The target is a TusA family sulfurtransferase from Segnochrobactrum spirostomi.

Target sequence: MQADAPLLDLLGLRCPLPVMRMRAALAEAAAGSRLVIRVNDPLAAVDIPHACREDGHAARLVTRDGTALTFEVRKRI

Starting binder sequence: SLGKLSEREFRRAHKRALSMAESVAMVQGDKEAKELVEKLRKAKTKREALKVAKEIRKYLKRNMPELASAIMNHTAFIMLVEAQ

Computed backbone of the complex, before any changes:
Amino acid sequence: MQADAPLLDLLGLRCPLPVMRMRAALAEAAAGSRLVIRVNDPLAAVDIPHACREDGHAARLVTRDGTALTFEVRKRI
Amino acid sequence: SLGKLSEREFRRAHKRALSMAESVAMVQGDKEAKELVEKLRKAKTKREALKVAKEIRKYLKRNMPELASAIMNHTAFIMLVEAQ
């Protein structure tokens, strides 16, 4: 039922909550580790990769399913 | 305004605006968004960056009209536009 990377399911949350939750999870993660994030707030979807760049992490869009987007985020080294 | 930003403040605002533009291009996926990112990346002066930021605003109003104000009010873009 799960990928190797933990899933942070943020469906239903609106900005700024998804970025805040992502940052909290990344603060606890090991350097270089992966986190999978799901959001469906369109503004949060733009904010996720932007916040990652600000913090030095990498983000890529993995899946788009209607309004729901899934990102893979890799915490900086 | 642009005349009031120090060079350091401009570089910071430009870098943040570029990051937001890249995020928009990632989500939108179209060629126009990607081209606007490259225009902003290559904008070396405050005047050039402002011109591209205004082009990005037009793109957002056409392609993401419900979000255009929120994205433009994002600190990175608003600082660049208000740097005049």

Every structure here, and every gain or loss in binding, is a computational estimate rather than a measurement.

Trial 1. What happens when the binder takes E22→R + M26→L + V37→A, in its first and second helices?

Result: Predicted affinity decreases. In the starting binder, E22 forms a salt bridge with target R53, M26 rests against target P49, R60, L61 and F71, and V37 makes no lasting contact. The variant cannot be placed reliably on the target, so its contacts are unknown and no single edit can be blamed. The start remains the parent sequence, the design on which edits are made.

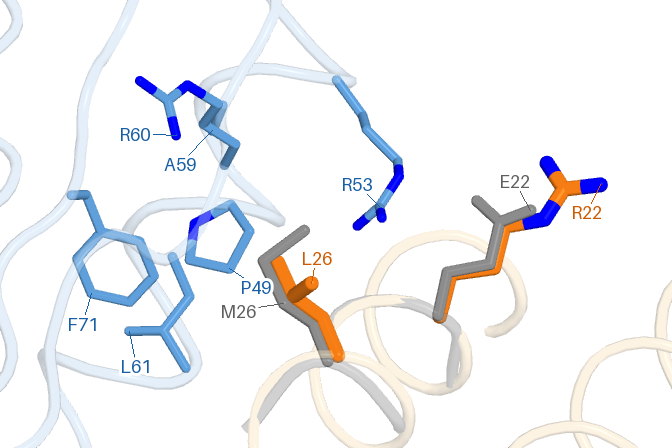
Binder edits M26→L and E22→R near target P49, R53 and F71, with old side chains gray, new ones orange and target residues blue. The close-ups each come from a single predicted structure, whose polar contacts are dashed; only those that persist from model to model count as bonds in the text.

Trial 2. How does the binder fare with E22→D + V27→Y + H74→Y, which shorten an acid and add two tyrosines?

Result: It underperforms in silico, and its binding position is uncertain. In the parent sequence, V27 touches target V46 and L69, and the loop residue H74 leans on target H50. Tyrosine may be too bulky for valine's place, and aspartate may reach target R53 less easily than glutamate.

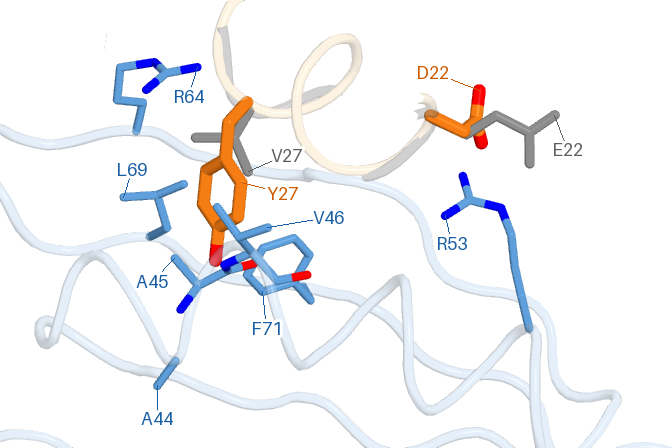
Binder edits V27→Y and E22→D, overlaid on the parent sequence's pose, near target V46, R53 and L69.

Trial 3. Do the fairly conservative edits R16→K + S23→N + I71→M help or hurt?

Result: They are predicted to impair binding, and yield no dependable model of the complex. Binder R16 originally pairs with target E54, while I71 only grazes target L43. Binder S23 nestles against target V46, P49 and H50 and hydrogen-bonds to H50 and R53, a setting that may be too snug for asparagine.

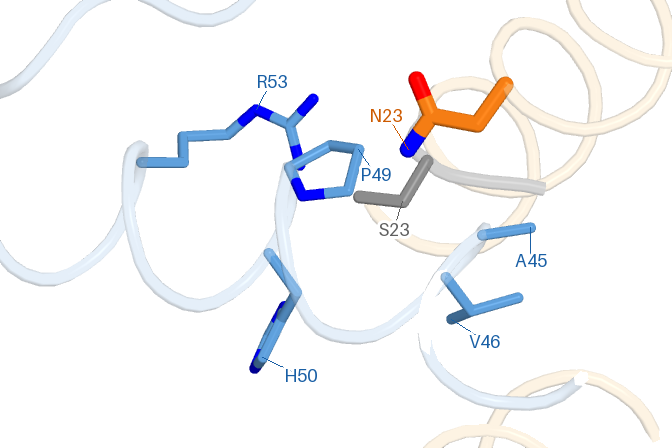
Binder edit S23→N among target V46, P49, H50 and R53.

Trial 4. What follows from replacing two first-helix serines, with S19→N + S23→W?

Result: The variant is predicted to bind more weakly. Both serines hydrogen-bond to target H50 and R53 in the parent sequence. The new contacts cannot be trusted, but tryptophan's large ring plausibly keeps the binder helix from approaching the target helix.

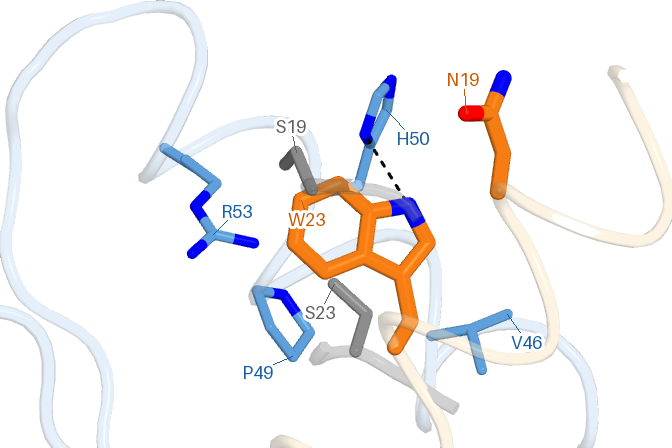
Binder edits S23→W and S19→N beside target V46, P49, H50 and R53.

Trial 5. What is the effect of enlarging two side chains through V24→L + H74→Y?

Result: The pair is predicted to destabilize the complex. Beforehand, binder V24 just brushes target V46, and binder H74 lies against target H50. Both variants carrying Y74 have lost ground, but with other edits alongside and no clear docking arrangement, its role stays open.

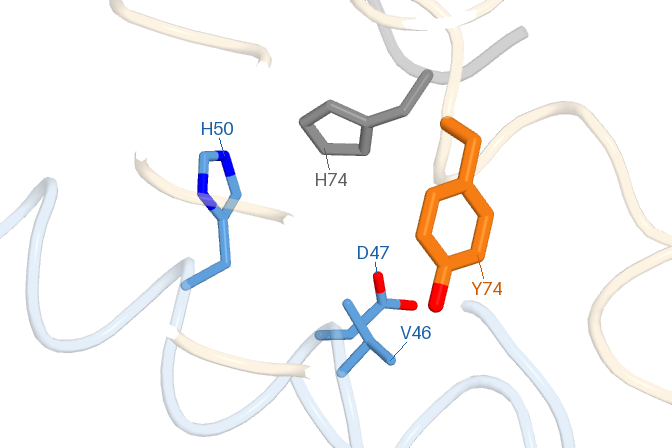
Binder edit H74→Y near target V46, D47 and H50.

Trial 6. How does the design respond to E22→R + I78→K, which add positive charge to the first and fifth helices?

Result: Predicted affinity increases, and both edits enter the parent sequence. Binder position 22 gives up its salt bridge and now hardly meets target R53, while position 78 has no stable target contact before or after. The contacts do not explain the gain, though they suggest that this salt bridge is dispensable.

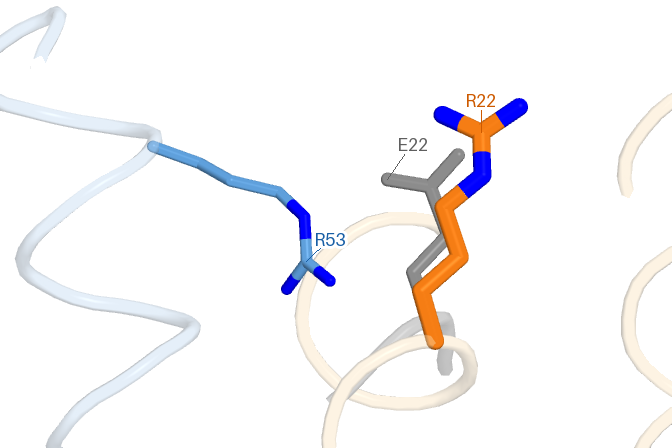
Binder edit E22→R beside target R53.

Trial 7. What do S19→N + M20→L + V27→A, all in the first helix, do?

Result: They are predicted to impair binding severely, leaving the binder's placement unresolved. In the parent sequence, S19 hydrogen-bonds to target H50, M20 covers target V46 and H50, and V27 meets target V46 and L69. Shorter side chains at 20 and 27 may bury less of this largely hydrophobic surface.

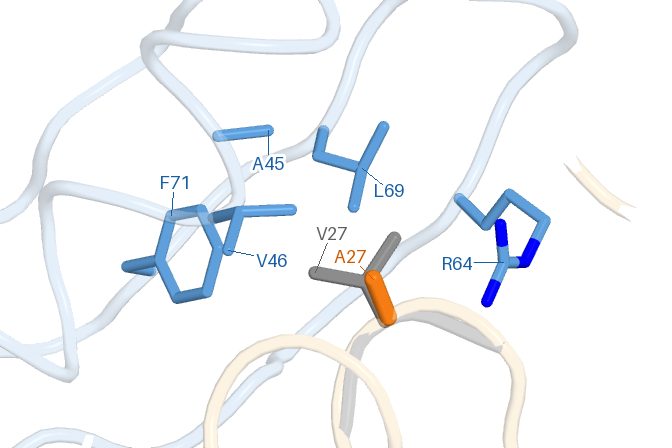
Binder edit V27→A, overlaid on the parent sequence's pose, near target V46, R64 and L69.

Trial 8. Which way does the prediction move with M26→L + L50→K + L67→H, in the first, third and fourth helices?

Result: The variant is predicted to bind more tightly and becomes the parent sequence. Binder L26 keeps methionine's contacts with target P49, R60 and F71, but not L61. Binder H67 keeps target P42 and trades L43 for A45 and T67, while binder position 50 still has no steady partner.

The binder also shifts. Its R16 switches its salt bridge from target E54 to D47 and settles against target H50, and its S19 gains a hydrogen bond to target R53. Binder M20 loses its packing with target H50, and binder S23 its bond to that residue's backbone. The new seating may underlie the gain, which belongs to the edits as a group.

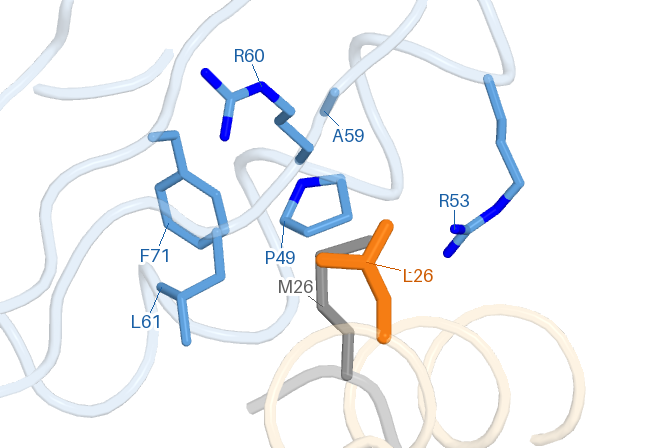
Binder edit M26→L near target P49, R60, L61 and F71.

Trial 9. What comes of introducing acids through S23→E + L26→E + H67→D?

Result: Predicted affinity decreases sharply, and no credible pose emerges. The replaced residues touch much nonpolar surface, including target V46, P49, F71 and P42. Burying a carboxylate strips away its water, a cost that these neighbors probably cannot repay.

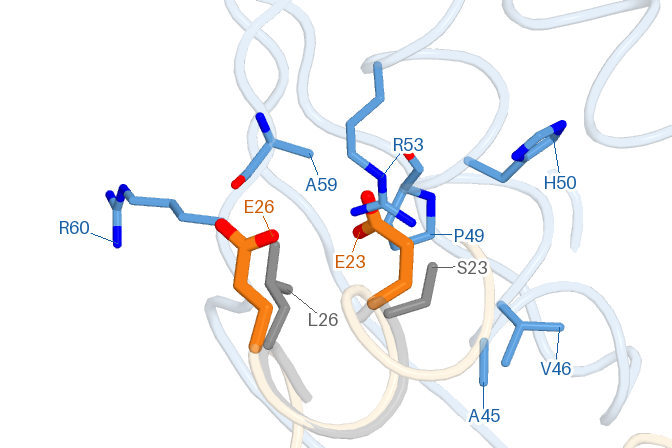
Binder edits S23→E and L26→E, overlaid on the parent sequence's pose, near target V46, P49, R53 and R60.

Trial 10. What about S19→K + S23→E, which set opposite charges one helical turn apart?

Result: The design underperforms heavily in silico, without a well-defined complex. The parent sequence's serines hydrogen-bond to target H50, R53 and the backbone of V46. Although glutamate could in principle pair with target R53, long side chains seem unlikely to reproduce such close bonds.

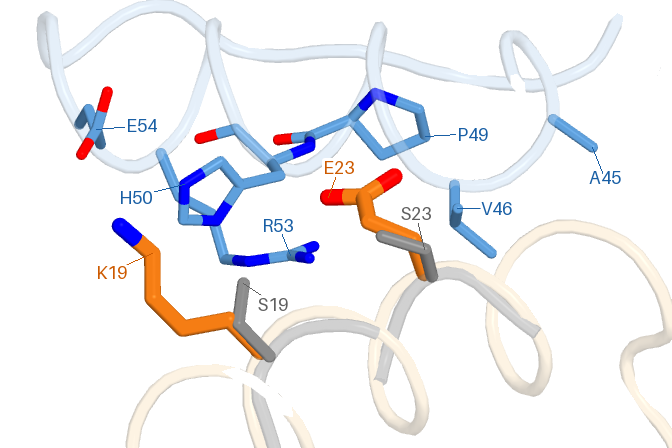
Binder edits S23→E and S19→K, overlaid on the parent sequence's pose, near target V46, H50, R53 and E54.

Trial 11. How does S19→N + L26→F + A70→S compare with the parent sequence?

Result: It is predicted to bind far more weakly. Binder F26 keeps leucine's partners and adds target A59, and binder S70 touches target P42 and L43 as alanine does. Binder N19, however, loses serine's side-chain hydrogen bonds to target H50 and R53, and binder R16 comes away from H50. These losses may outweigh the extra packing.

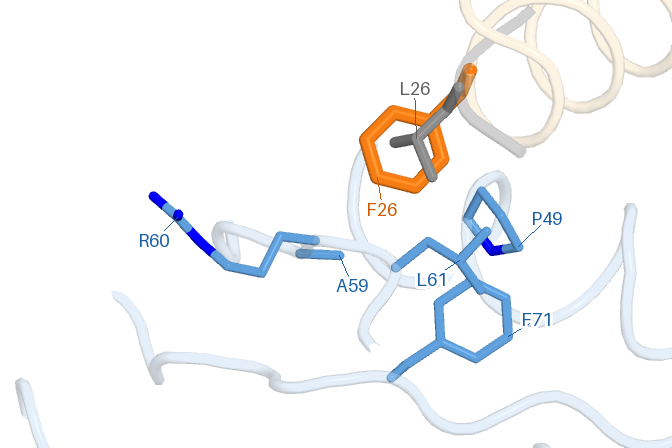
Binder edit L26→F among target P49, A59, R60 and F71.

Trial 12. What happens when neighboring binder residues change together, in R22→D + S23→V?

Result: The edits are predicted to destabilize the complex greatly, and its geometry becomes uncertain. Binder R22 has only a glancing contact with target R53 to lose. Valine at 23 looks the likelier cause, since it lacks the hydroxyl that bonds to target R53 and the V46 backbone.

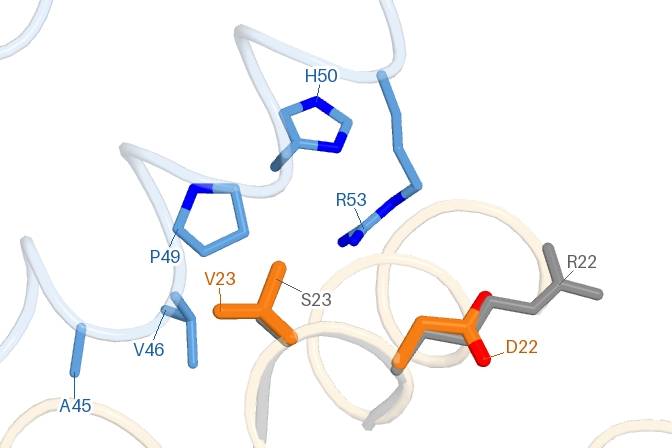
Binder edits S23→V and R22→D, overlaid on the parent sequence's pose, near target V46, P49 and R53.

Trial 13. Where does S19→W + N63→S + H67→L lead, with the starting leucine back at 67?

Result: Predicted affinity decreases steeply, with no reliable pose to inspect. Binder N63, in the third helix, has a backbone hydrogen bond with target R64 that serine could in principle keep. More plausibly, tryptophan crowds target H50, or leucine fails to match histidine's fit against target A45 and T67.

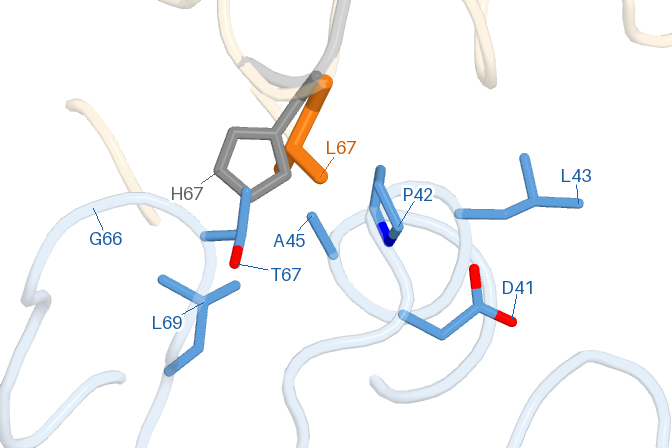
Binder edit H67→L, overlaid on the parent sequence's pose, near target P42, A45 and T67.

Trial 14. How do the hydrophobic replacements V24→L + H67→M fare?

Result: They are predicted to impair binding strongly, and the new contacts remain unclear. Binder V24 lies at the fringe of target V46, whereas binder H67 sits against target P42, A45 and T67. Flexible methionine may substitute poorly for a polar ring, but V24→L also accompanies the loss in trial 5.

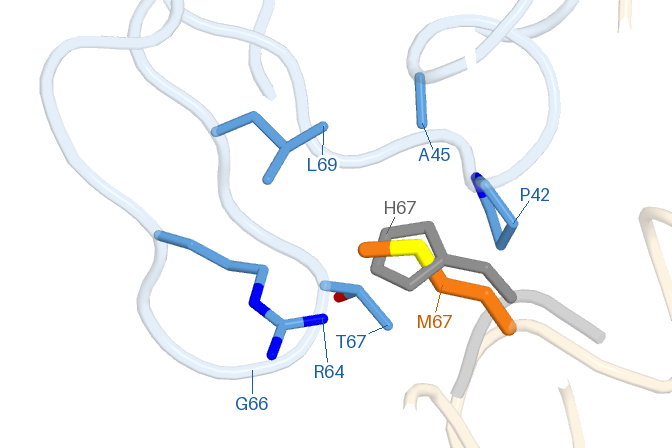
Binder edit H67→M near target P42, A45, T67 and L69.

Trial 15. What does R16→F + L26→Y + E66→Q do, by removing two charges and adding two rings?

Result: The variant is predicted to bind much more weakly and finds no convincing position. In the parent sequence, R16 and E66 form salt bridges with target D47 and R64, respectively, which neutral replacements cannot make. Tyrosine may also fit poorly in leucine's place beside target P49 and F71.

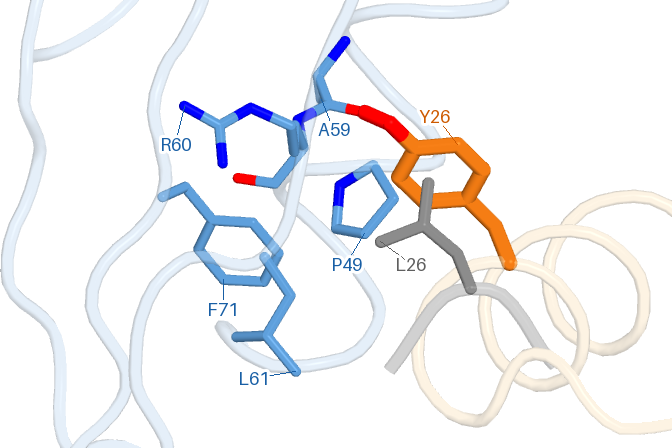
Binder edit L26→Y near target P49, R60 and F71.

Trial 16. What is the outcome of Q28→G + V37→A + V81→L, in the first, second and fifth helices?

Result: The design outperforms the parent sequence in silico and replaces it. Binder position 28 loses its hydrogen bond to target R64, and binder E66 loses its salt bridge to the same residue. Meanwhile, binder L26 gains contact with target L61, and binder V27 with target A45. Binder positions 37 and 81 have no persistent target contact in either design. Closer hydrophobic packing may more than repay the lost polar bonds, though no edit is tested alone.

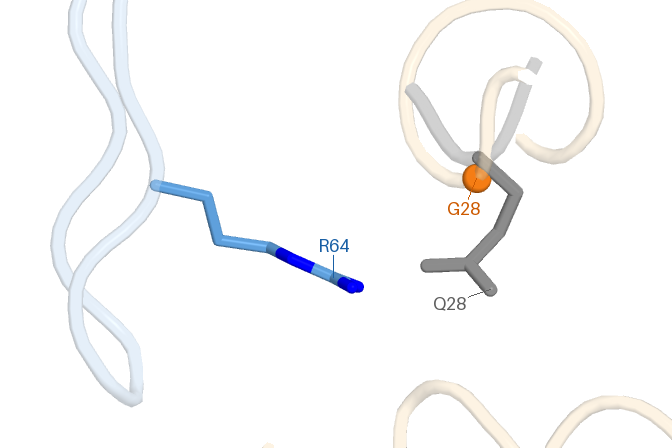
Binder edit Q28→G beside target R64.

Trial 17. How does the binder take V24→P + M64→I + A70→L, in the first helix, a loop and the fourth helix?

Result: Predicted affinity decreases greatly, and the docking is indeterminate. Before the edits, binder V24 and M64 only skim target V46 and R64, respectively, while binder A70 fits against target P42 and L43. Proline may distort the main binding helix, and leucine may overfill alanine's space.

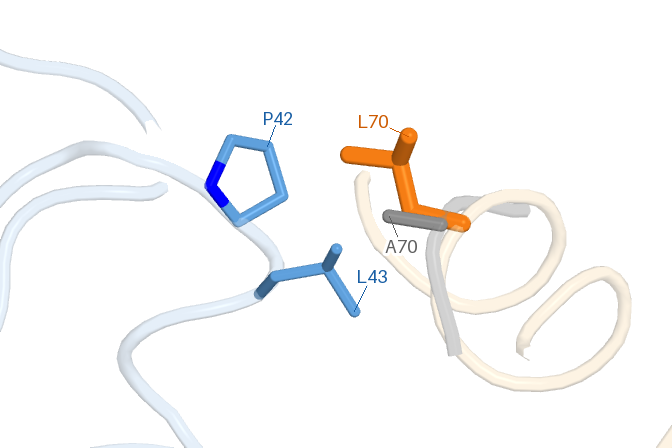
Binder edit A70→L, overlaid on the parent sequence's pose, beside target P42 and L43.

Trial 18. What do the aromatic edits S23→W + M64→Y bring?

Result: They are predicted to destabilize the complex severely, with no trustworthy arrangement of the chains. Binder M64 is marginal to the interface, but binder S23 is tucked against target V46 and P49. As in trial 4, tryptophan probably lacks room there.

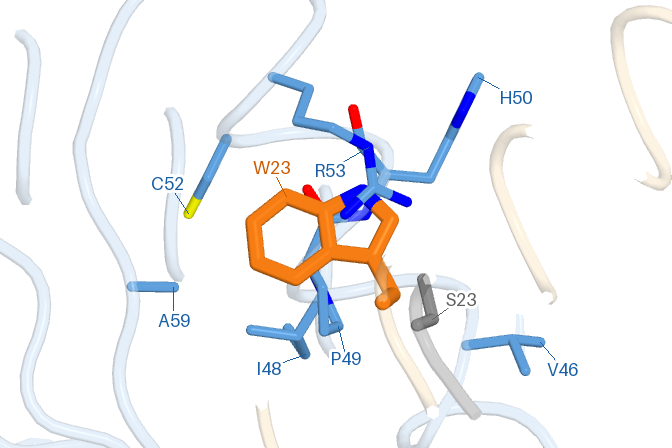
Binder edit S23→W, overlaid on the parent sequence's pose, among target V46, P49, H50 and R53.

Trial 19. What happens with the larger side chains of S19→L + L26→F + A70→K?

Result: The design underperforms by a wide margin in silico, and its pose is unsettled. Leucine cannot make the side-chain hydrogen bonds of binder S19 to target H50 and R53, and lysine would bring a charge to nonpolar target P42 and L43. Phenylalanine may also disturb leucine's packing with target R60, L61 and F71.

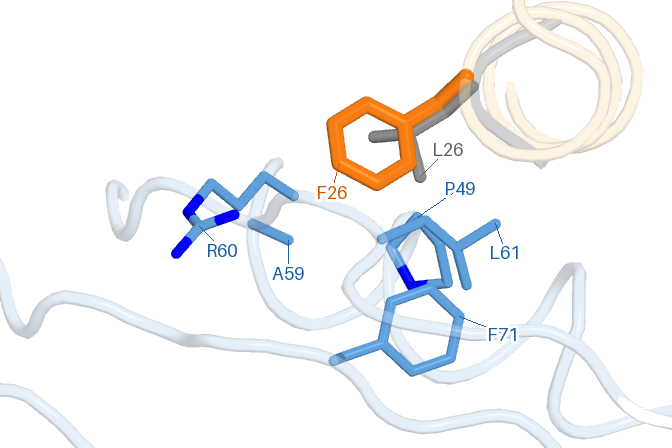
Binder edit L26→F, overlaid on the parent sequence's pose, near target R60, L61 and F71.

The best design is that of trial 16, which accumulates E22→R + M26→L + Q28→G + V37→A + L50→K + L67→H + I78→K + V81→L. It is predicted to bind far more tightly than the start, and its interface is modelled with confidence.

Final binder sequence: SLGKLSEREFRRAHKRALSMARSVALVGGDKEAKELAEKLRKAKTKREAKKVAKEIRKYLKRNMPEHASAIMNHTAFKMLLEAQ

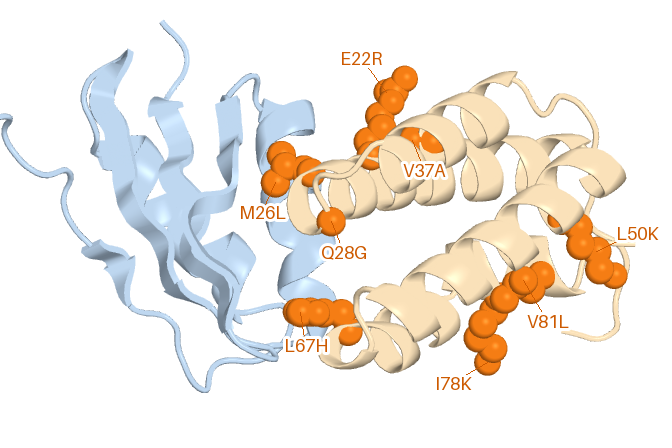
The whole final complex, with the target pale blue, the binder pale orange and side chains that differ from the start as orange spheres.

The predictions favor a binder whose first helix lies close along the target helix spanning V46 to R53. Small serines at binder positions 19 and 23 supply hydrogen bonds to target H50, R53 and the V46 backbone, and binder R16 pairs with target D47. Medium-sized hydrophobic side chains complete this face: binder M20 on target V46, L26 on target R60, L61 and F71, and V27 on target A45, L69 and F71.

On the binder's fourth helix, they favor histidine at 67, which in the final model packs against target P42, A45, T67 and L69 and hydrogen-bonds to the T67 backbone. A small alanine at 70 meets target P42 and L43. Binder N63, E66 and I71 add support at target R64, G66 and T67, and V46, respectively, while salt bridges to target R53 and R64 appear optional.

The predictions disfavor larger or charged replacements for either serine, aromatic or acidic residues at binder position 26, and the replacements tried for binder R16, V24, V27, H67 and A70. Because the edits always come in combination, each of these preferences is an inference from the pattern across trials.